# Designing a nanobody against a monooxygenase

Monooxygenase target sequence: MSKKILQINFKFKVPRTDYEKATFDQFAKPIANVKGLLWKVWIINEEKKEAGGIYLFNDESSLKAYIEGNIVAEVMKHPALSDIDAKIFDVMDKHSNVTHGPIG

Starting nanobody, numbered sequentially rather than by an antibody scheme: QVQLQESGGGLVQAGGSLRLSCAASAAVAEFAVYGWYRQAPGKERAAAAAANKRGDTFAADSVKGRFTISRDNAKNTVYLQMNSLKPEDTAVYYCAALYRDGELGVYWGQGTQVTVSS

Computed backbone of the complex, before any changes:
């Protein structure tokens, strides 16, 4: 199985504290139960009003099911978010292991 | 790579209806998410309605019960049925989709103007 990285970035239109409060129950808790998700690192640049996450999925089919599901649809329509960008990457296993990347 | 083109906008009286169409150059059945966004004068663009690949739909509170998103896979077209239109619905309406055609991306149309007069 080939592990995949999903990177989603967006702008947020609310103060950081409101963003953190709103996303914990609506997104972080449900995302914790996503099948095939090995981990997600939540990222934020408050000065640029940009946030998002880096996700490691066990395989492409799990990633595909996630982006086709209700959580990503809710992100795409969320009134507090804009400029959503989404990218998929393969994991470079050798390099990641040498630098202690948490790929498995 | 994916082209989206909106049509069906125009001038309509309050209480009226419009149906917007979004013709796609790719199979809309394969869109991971598709949606309609609107930008009113002097405001930021905001989502009005969206759907996932299974066809589960979501609507903004301001349009719930009035706007319905749908698609026709045979015609490669996404629709927005807008009923009981109000002057505050006046905006440029954009179609958008999350789709993977080699690379994953969010694709946007050019927009169509909807004007609701009182």
């Amino acid at each position: 199985m080939s592990k995949k990285i999903l990177q989603i970035n967006f702008k947020f239109k609310v103060p950081r504290t409101d963003y953190e409060k709103a996303t914990f129950d609506q997104f972080a808790k449900p995302i914790a139960n996503v099948k095939g998700l090995l981990w997600k690192v939540w990222i934020i640049n408050e000065e640029k009003k940009e946030a998002g996450g880096i996700y490691l999925f066990n395989d492409e089919s799990s990633l595909k099911a996630y982006i086709e599901g209700n959580i990503v649809a809710e992100v795409m329509k969320h009134p507090a978010l804009s400029d959503i960008d989404a990218k998929i990457f393969d994991v470079m296993d050798k390099h990641s292991n040498v630098t202690h990347g948490p790929i498995g | 790579q994916v082209q989206l083109q909106e049509s069906g906008g125009g001038l309509v009286q309050a209480g009226g209806s419009l149906r917007l169409s979004c013709a796609a150059s790719a199979a809309v059945a394969e869109f991971a998410v598709y949606g309609w966004y609107r930008q009113a004068p002097g405001k930021e663009r905001a989502a009005a309605a969206a759907a996932n690949k299974r066809g589960d739909t979501f609507a903004a509170d301001s349009v719930k019960g009035r706007f319905t998103i749908s698609r026709d896979n045979a015609k490669n077209t996404v629709y927005l049925q807008m009923n009981s239109l109000k002057p505050e619905d006046t905006a440029v309406y954009y179609c958008a989709a999350l789709y993977r055609d080699g690379e994953l991306g969010v694709y946007w149309g050019q927009g169509t103007q909807v004007t609701v007069s009182s």

All structures and binding effects here are computed, and only experiments could confirm them.

## 1. p.Ala50Pro/p.Phe58Leu

The first variant changes two positions in the nanobody's CDR2. Ala50 lies against the target's helical Lys77, while Phe58 covers target residues Asn70, Ala73 and Lys77.

The pair is predicted to weaken binding greatly, with no reliable binding pose, and the starting design remains the template. Proline may distort the backbone, but the effects of the two mutations cannot be separated here.

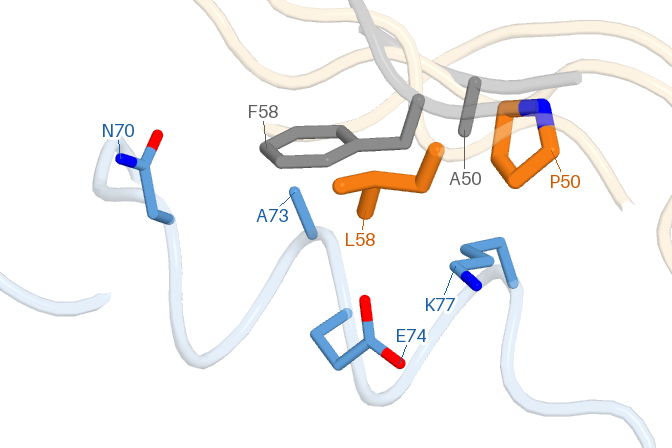
The p.Ala50Pro/p.Phe58Leu variant is laid onto the earlier pose near target Asn70, Ala73, Glu74 and Lys77, with old side chains gray, new ones orange and target residues blue. These views use one predicted model apiece and draw its polar contacts as dashes; the text counts only contacts that most of the models share.

## 2. p.Gly105Lys

Gly105, in CDR3, only grazes Ala86 on a target strand. With lysine here, predicted affinity decreases, so glycine stays. The variant cannot be placed with confidence, leaving no contacts to interpret; the loop may need glycine's flexibility or small size.

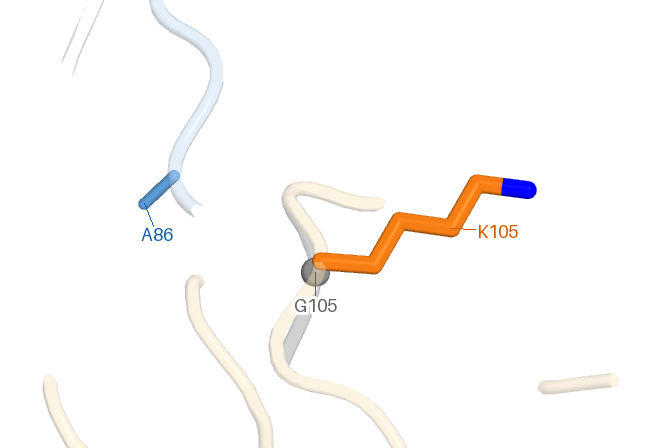
The p.Gly105Lys mutation is shown beside target Ala86.

## 3. p.Ala50Val

This mutation enlarges the CDR2 methyl group that touches the target's Lys77. The variant is expected to be a much stronger binder and becomes the template.

Val50 keeps Lys77 and also reaches target Ala73, one helical turn away, while the nanobody's Leu98 now meets target Met76. A compact, branched hydrophobe probably fills space that alanine leaves open and seats the helix more snugly.

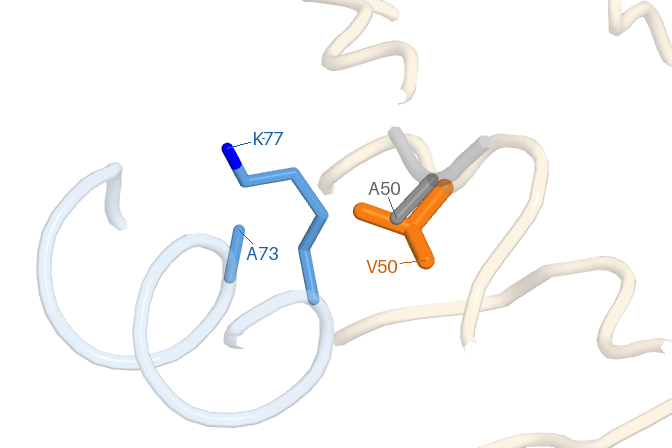
The p.Ala50Val mutation is shown with target Ala73 and Lys77.

## 4. p.Asn52Gly/p.Asp56Glu

In CDR2, Asn52 hydrogen-bonds to the target's loop-side residue Asn70, which Asp56 merely brushes. Changing both is predicted to weaken binding sharply, and neither mutation is kept.

Glu56 rests against Asn70, but Gly52 makes no lasting contact. The nanobody's Phe58 also loses target Glu74, and its Leu98 loses Met76. The missing hydrogen bond is a plausible cause, though the pair does not isolate it.

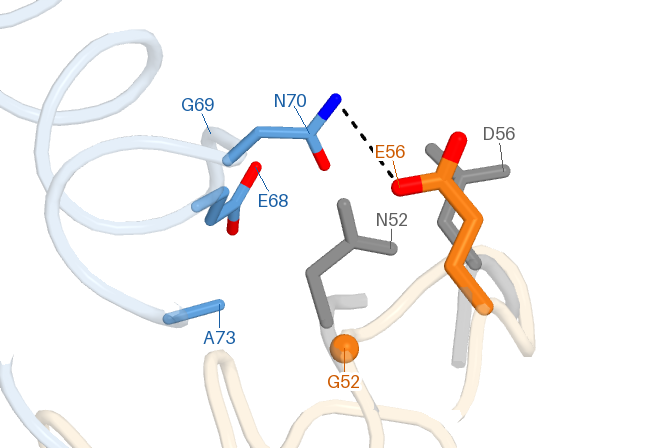
The p.Asn52Gly/p.Asp56Glu mutations are shown near target Glu68, Gly69, Asn70 and Ala73.

## 5. p.Val33Ser

Val33 of CDR1 sits on a nonpolar helical face formed by the target's Val72, Ala73 and Met76. Serine is expected to make a weaker binder, so the template keeps valine.

Ser33 hardly reaches Met76, and the nanobody's Leu98 loses that methionine too. A small hydroxyl side chain is probably poor cover for so greasy a surface.

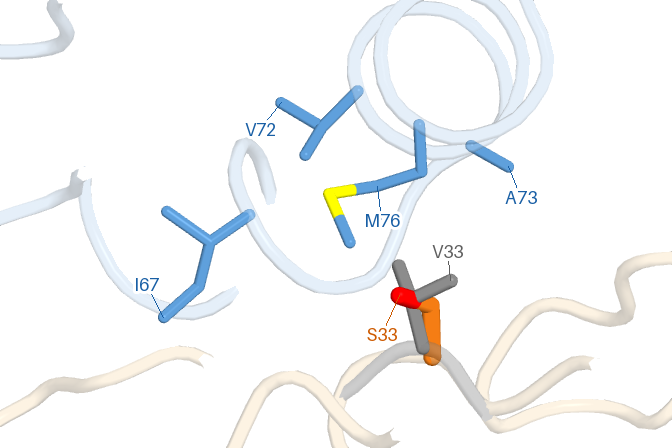
The p.Val33Ser mutation is shown with target Ile67, Val72, Ala73 and Met76.

## 6. p.Leu104Thr

Leu104 in CDR3 spans the target's helical Ile67 and its strand residues Ala86, Lys87 and Ile88. With threonine, predicted affinity decreases steeply, and the variant is dropped.

Thr104 retains only Lys87 and Ile88. Elsewhere the nanobody's Tyr37 gains packing on Met76 and its Arg100 on Glu60 and Ile67, while Val33 loses Val72. These shifts apparently cannot replace a hydrophobe long enough to bridge helix and strand.

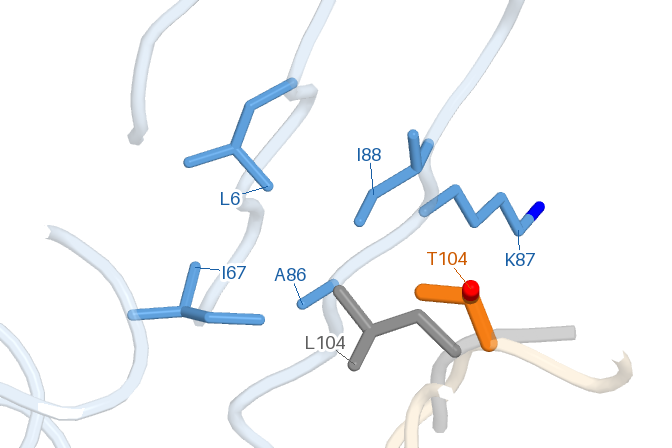
The p.Leu104Thr mutation is shown with target Leu6, Ile67, Ala86, Lys87 and Ile88.

## 7. p.Phe58Leu

This CDR2 mutation returns on its own, now alongside Val50. In the template, Phe58 lies across the target's Asn70, Ala73, Glu74 and Lys77. The change is predicted to strengthen binding and is carried forward.

Leu58 gives up Asn70 but holds the rest. The contacts do not explain the gain, though a smaller, more flexible side chain may fit the helix better. The result casts suspicion on proline in the first variant, with the caveat that the template differs.

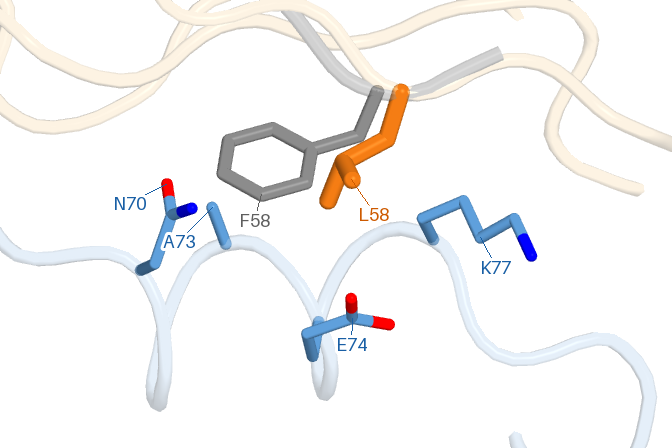
The p.Phe58Leu mutation is shown with target Asn70, Ala73, Glu74 and Lys77.

## 8. p.Asp56Ser/p.Leu98Tyr

Asp56 in CDR2 skims the target's Asn70, and Leu98 in CDR3 leans on its Met76. The double variant is expected to be a far weaker binder and is set aside.

No trustworthy pose emerges. Tyrosine may be too bulky for the space beside Met76, but a contribution from Ser56 cannot be excluded.

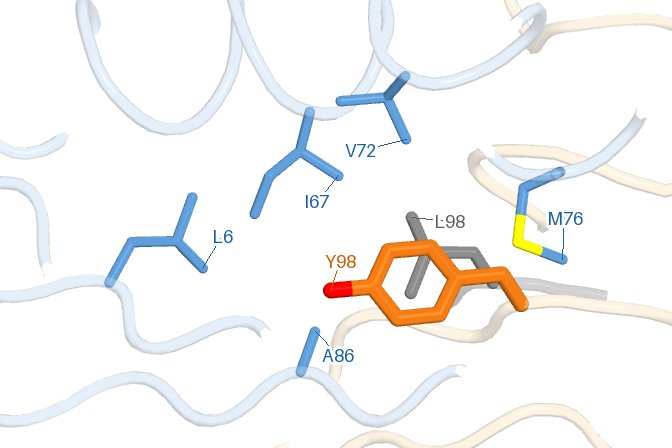
The p.Leu98Tyr mutation is shown near target Leu6, Ile67, Val72, Met76 and Ala86.

## 9. p.Val50Leu/p.Arg100Gly

Val50 contacts the target's Ala73 and Lys77. Arg100, in CDR3, forms a salt bridge with target Glu60 and lies against Ile88. Predicted affinity decreases when both are replaced, so the template stands.

Leu50 trades Ala73 for Met76, Gly100 has no stable partner, and the nanobody's Val33 slips off Val72. Either a poorer fit on the helix or the loss of arginine's contacts could be responsible.

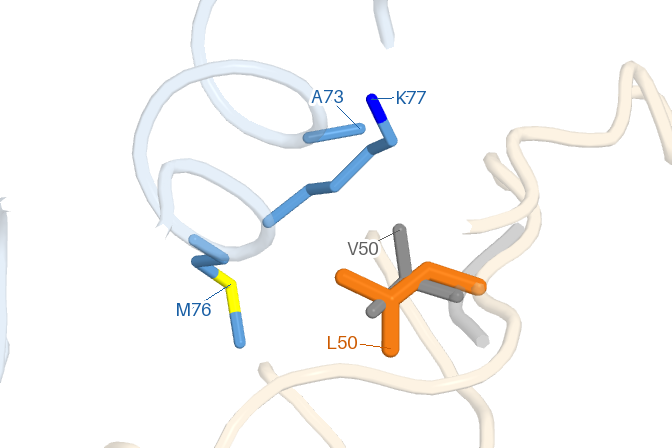
The p.Val50Leu mutation is shown with target Ala73, Met76 and Lys77.

## 10. p.Leu104Glu

Glutamate replaces the CDR3 leucine that touches target Ile67, Ala86, Lys87 and Ile88. This is predicted to weaken binding severely, and leucine is retained.

Glu104 touches only Ile88 and makes no salt bridge with Lys87. A carboxylate is costly to strip of water, and this largely nonpolar patch seems to offer nothing in return.

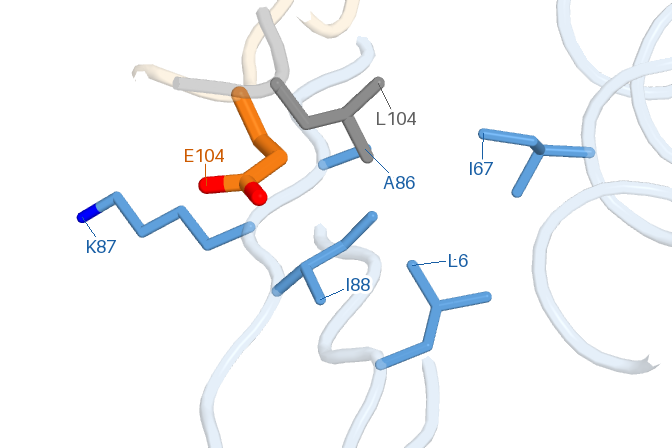
The p.Leu104Glu mutation is shown with target Leu6, Ile67, Ala86, Lys87 and Ile88.

## 11. p.Leu104Trp

The same leucine, wedged between the target's Ile67 and its Ala86–Ile88 strand, now becomes a large aromatic. The variant is expected to be a much weaker binder and is not adopted.

Trp104 touches Ile67 and Ile88 but loses Ala86 and Lys87, and the nanobody's Arg100 comes off Ile88. Together with threonine and glutamate, this suggests that the site selects for leucine's shape as well as its hydrophobicity.

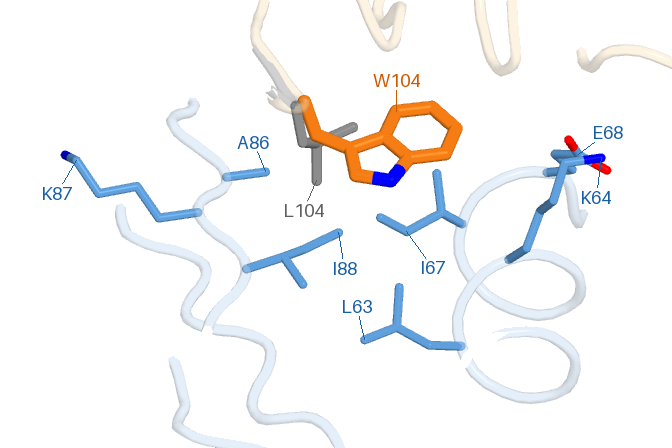
The p.Leu104Trp mutation is shown among target residues including Lys64, Ile67, Ala86, Lys87 and Ile88.

## 12. p.Arg54Tyr

Arg54 in CDR2 has no persistent contact with the target. Tyrosine leaves predicted affinity essentially unchanged, and the template keeps arginine.

Tyr54 both hydrogen-bonds to and lies against target Glu68, and the nanobody's Val106 picks up Ile84. A hydrogen bond at the rim may simply replace one with water, for little net benefit.

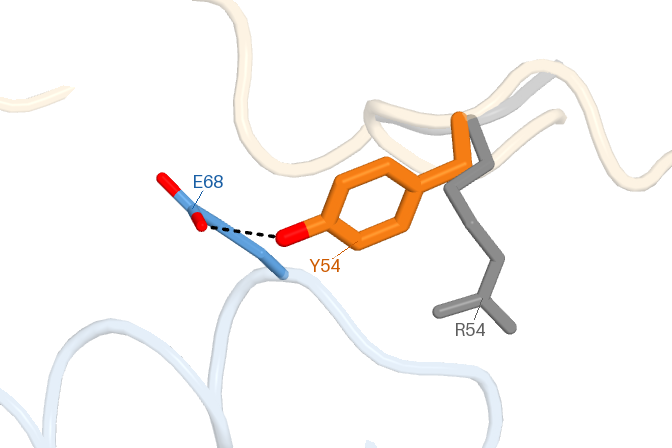
The p.Arg54Tyr mutation is shown with target Glu68.

## 13. p.Asp101Ser

Asp101 in CDR3 does not engage the target consistently. The serine variant is expected to bind about as well and is not taken forward. Ser101 likewise finds no partner, which suggests that this charge matters little to the interface.

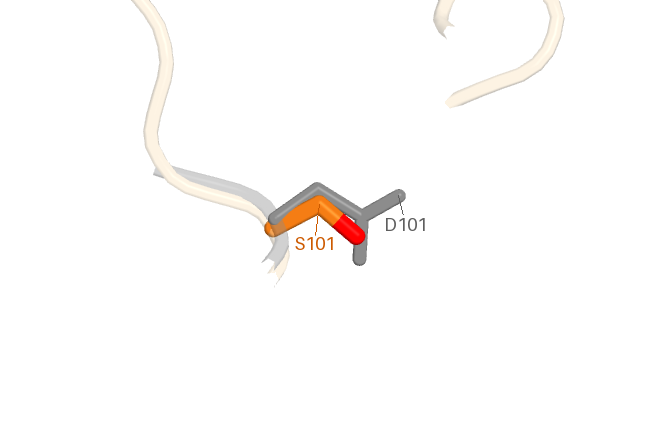
The p.Asp101Ser mutation is shown, with no target residue close enough to draw.

## 14. p.Leu98Ile

This mutation swaps the CDR3 leucine on target Met76 for its isomer. Predicted affinity decreases greatly, so Leu98 stays.

Ile98 still touches Met76, but the surrounding nanobody residues shift: Leu104 loses Ile67, Val106 moves from Met76 to Asp85, and Tyr37 gains packing on Met76. Branching next to the backbone probably disturbs how CDR3 is seated, even at the same volume.

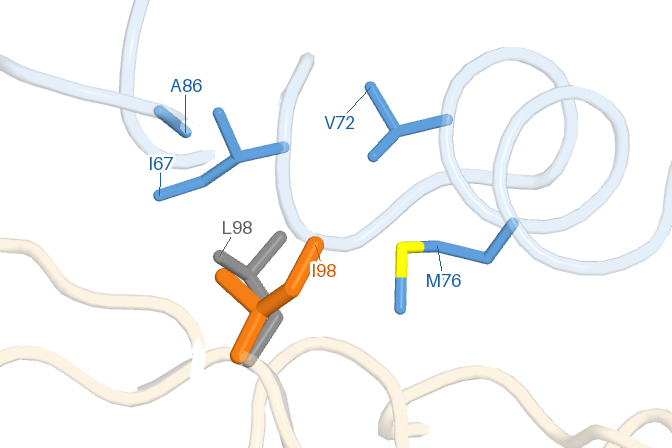
The p.Leu98Ile mutation is shown with target Ile67, Val72, Met76 and Ala86.

## 15. p.Arg54Tyr/p.Arg100Tyr

Both arginines become tyrosine: Arg54, which lacks a regular partner, and Arg100, which pairs with target Glu60 and touches Ile88. The combination is predicted to strengthen binding, and both mutations enter the template.

Tyr54 again engages Glu68. Tyr100 hydrogen-bonds to Glu60 and packs against Glu60, Lys64 and Ile88, although the nanobody's Leu104 loses Ile67. Since Tyr54 alone was neutral, Tyr100 is the likely source of the gain. Its ring can cover nonpolar surface while its hydroxyl satisfies the glutamate, and it places no positive charge near Lys64.

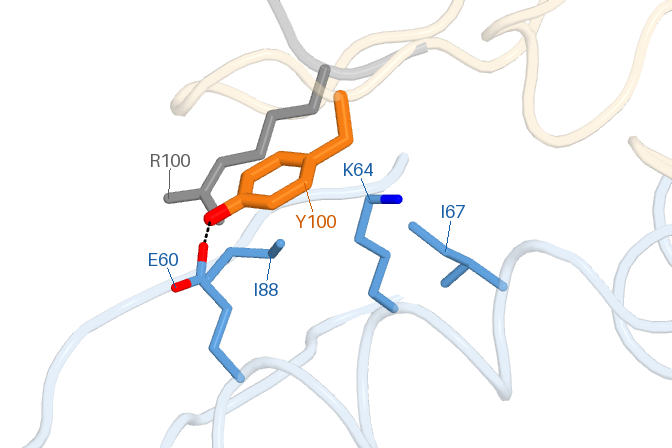
The p.Arg100Tyr mutation is shown with target Glu60, Lys64, Ile67 and Ile88.

## 16. p.Tyr100Ser

Serine keeps a hydroxyl but removes the ring that lies against target Glu60, Lys64 and Ile88. It is expected to make a far weaker binder, and Tyr100 is kept.

Ser100 only grazes Lys64 and Ile67, and the nanobody's Leu98 loses Met76. A new salt bridge from its Asp101 to target Lys64 does not compensate. Position 100 appears to need both reach and packing surface.

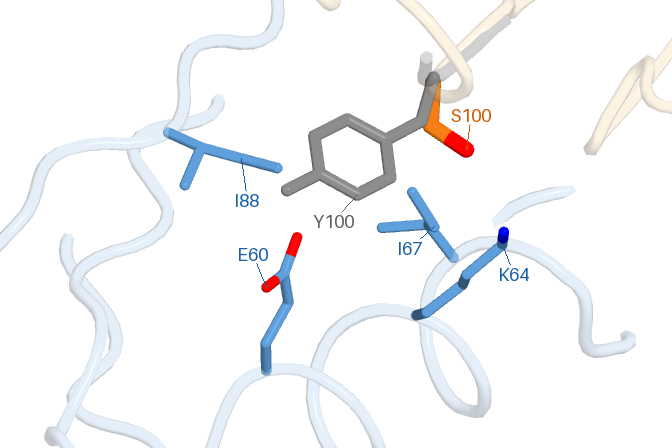
The p.Tyr100Ser mutation is shown with target Glu60, Lys64, Ile67 and Ile88.

## 17. p.Tyr54Asn

Tyr54 lies against target Glu68 and hydrogen-bonds to it. With asparagine, predicted affinity is about the same, and the template retains tyrosine.

Asn54 makes no lasting contact, while the nanobody's Val106 gains Ile84. The Tyr54 interaction thus looks dispensable, further evidence that Tyr100 drives the earlier gain.

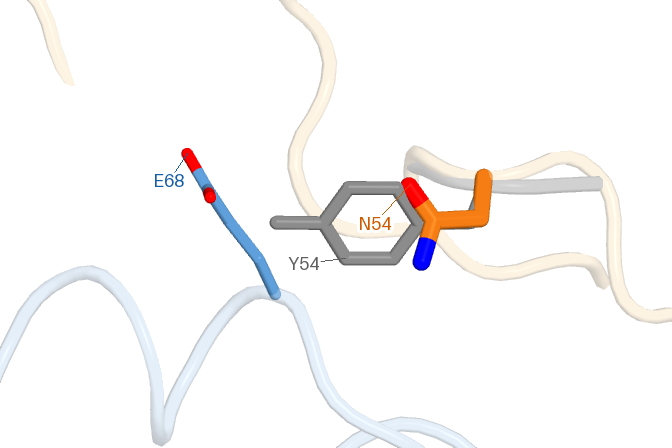
The p.Tyr54Asn mutation is shown with target Glu68.

## 18. p.Ala32Lys

Ala32 in CDR1 nestles against the target's helical Ile67 and Glu68. Lysine is predicted to weaken binding substantially and is rejected.

Lys32 keeps both contacts and adds a salt bridge to Glu68, and the nanobody's Lys53 is no longer close to the like-charged target Lys64. These seemingly favorable changes do not explain the outcome. A long, charged side chain may be hard to accommodate in a space that suits a methyl group.

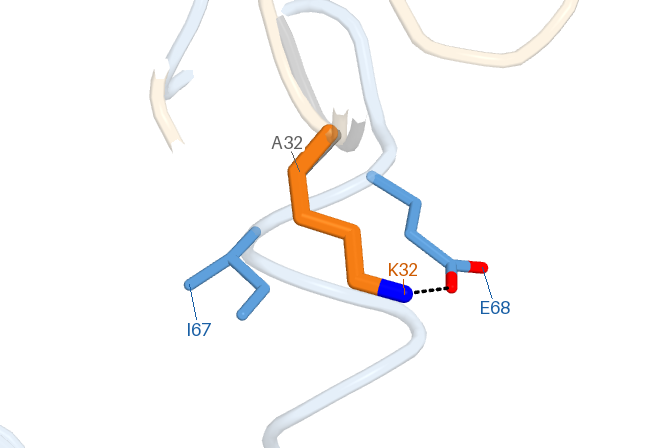
The p.Ala32Lys mutation is shown with target Ile67 and Glu68.

## 19. p.Val50Tyr

An aromatic ring replaces the CDR2 valine resting on target Ala73 and Lys77. Predicted affinity decreases sharply, and valine stays.

Tyr50 hydrogen-bonds to the Met76 backbone and contacts Met76 and Lys77, but leaves Ala73. The nanobody's Leu58 also loses Ala73 and Glu74. As may happen with leucine at position 50, the larger side chain seems to overshoot the space that valine fills.

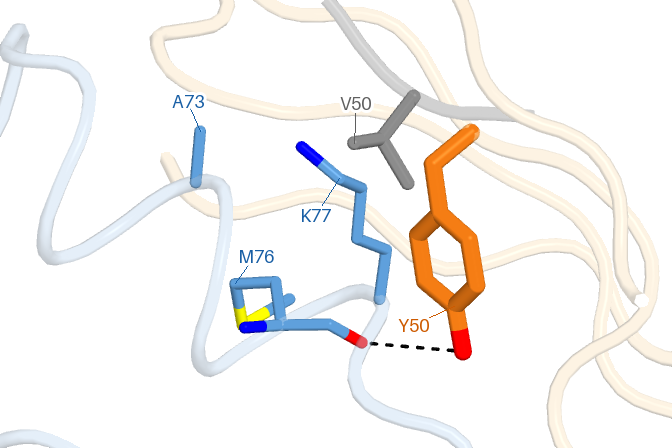
The p.Val50Tyr mutation is shown with target Ala73, Met76 and Lys77.

## The final design and what the target favors

The best design is variant 15, carrying p.Ala50Val/p.Arg54Tyr/p.Phe58Leu/p.Arg100Tyr. It has a confidently modelled interface and is expected to be a much stronger binder than the starting nanobody.

Final sequence: QVQLQESGGGLVQAGGSLRLSCAASAAVAEFAVYGWYRQAPGKERAAAAVANKYGDTLAADSVKGRFTISRDNAKNTVYLQMNSLKPEDTAVYYCAALYYDGELGVYWGQGTQVTVSS

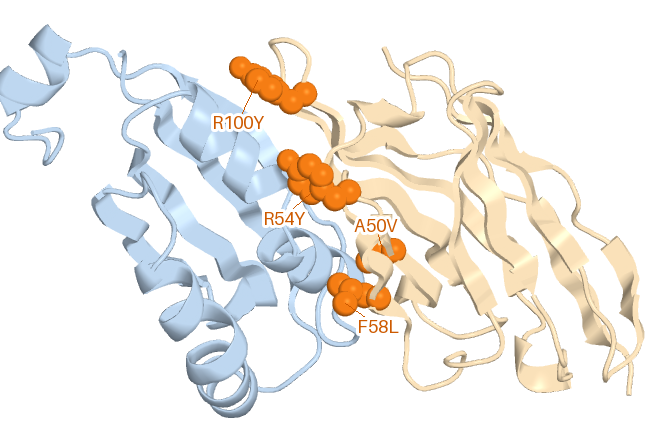
The whole final complex is shown with the target pale blue, the nanobody pale orange and side chains that differ from the start as orange spheres.

The predictions favor closely fitted aliphatic side chains along the target helix bearing Val72, Ala73, Met76 and Lys77, supplied by the nanobody's Val33, Val50, Leu58 and Leu98. On the target's Ala86–Ile88 strand, leucine at nanobody position 104 outperforms every alternative tried. At position 100 they favor tyrosine, which combines packing on target Lys64 and Ile88 with a hydrogen bond to Glu60.

They also favor keeping the nanobody's Ala32 and Gly105 small and, less certainly, preserving its Asn52 hydrogen bond to target Asn70. Positions 54 and 101 tolerate the changes tried. Other modelled polar links, from nanobody Tyr37 to the Met76 backbone, Glu44 to Lys13 and Lys53 to Glu68, remain untested by mutation.

What the predictions disfavor is excess bulk at nanobody positions 50 and 104, a shifted branch at 98, short polar residues at 33, 100 and 104, and charge at 32, 104 or 105. On this target, a new salt bridge or hydrogen bond is not expected to make up for a poorer fit.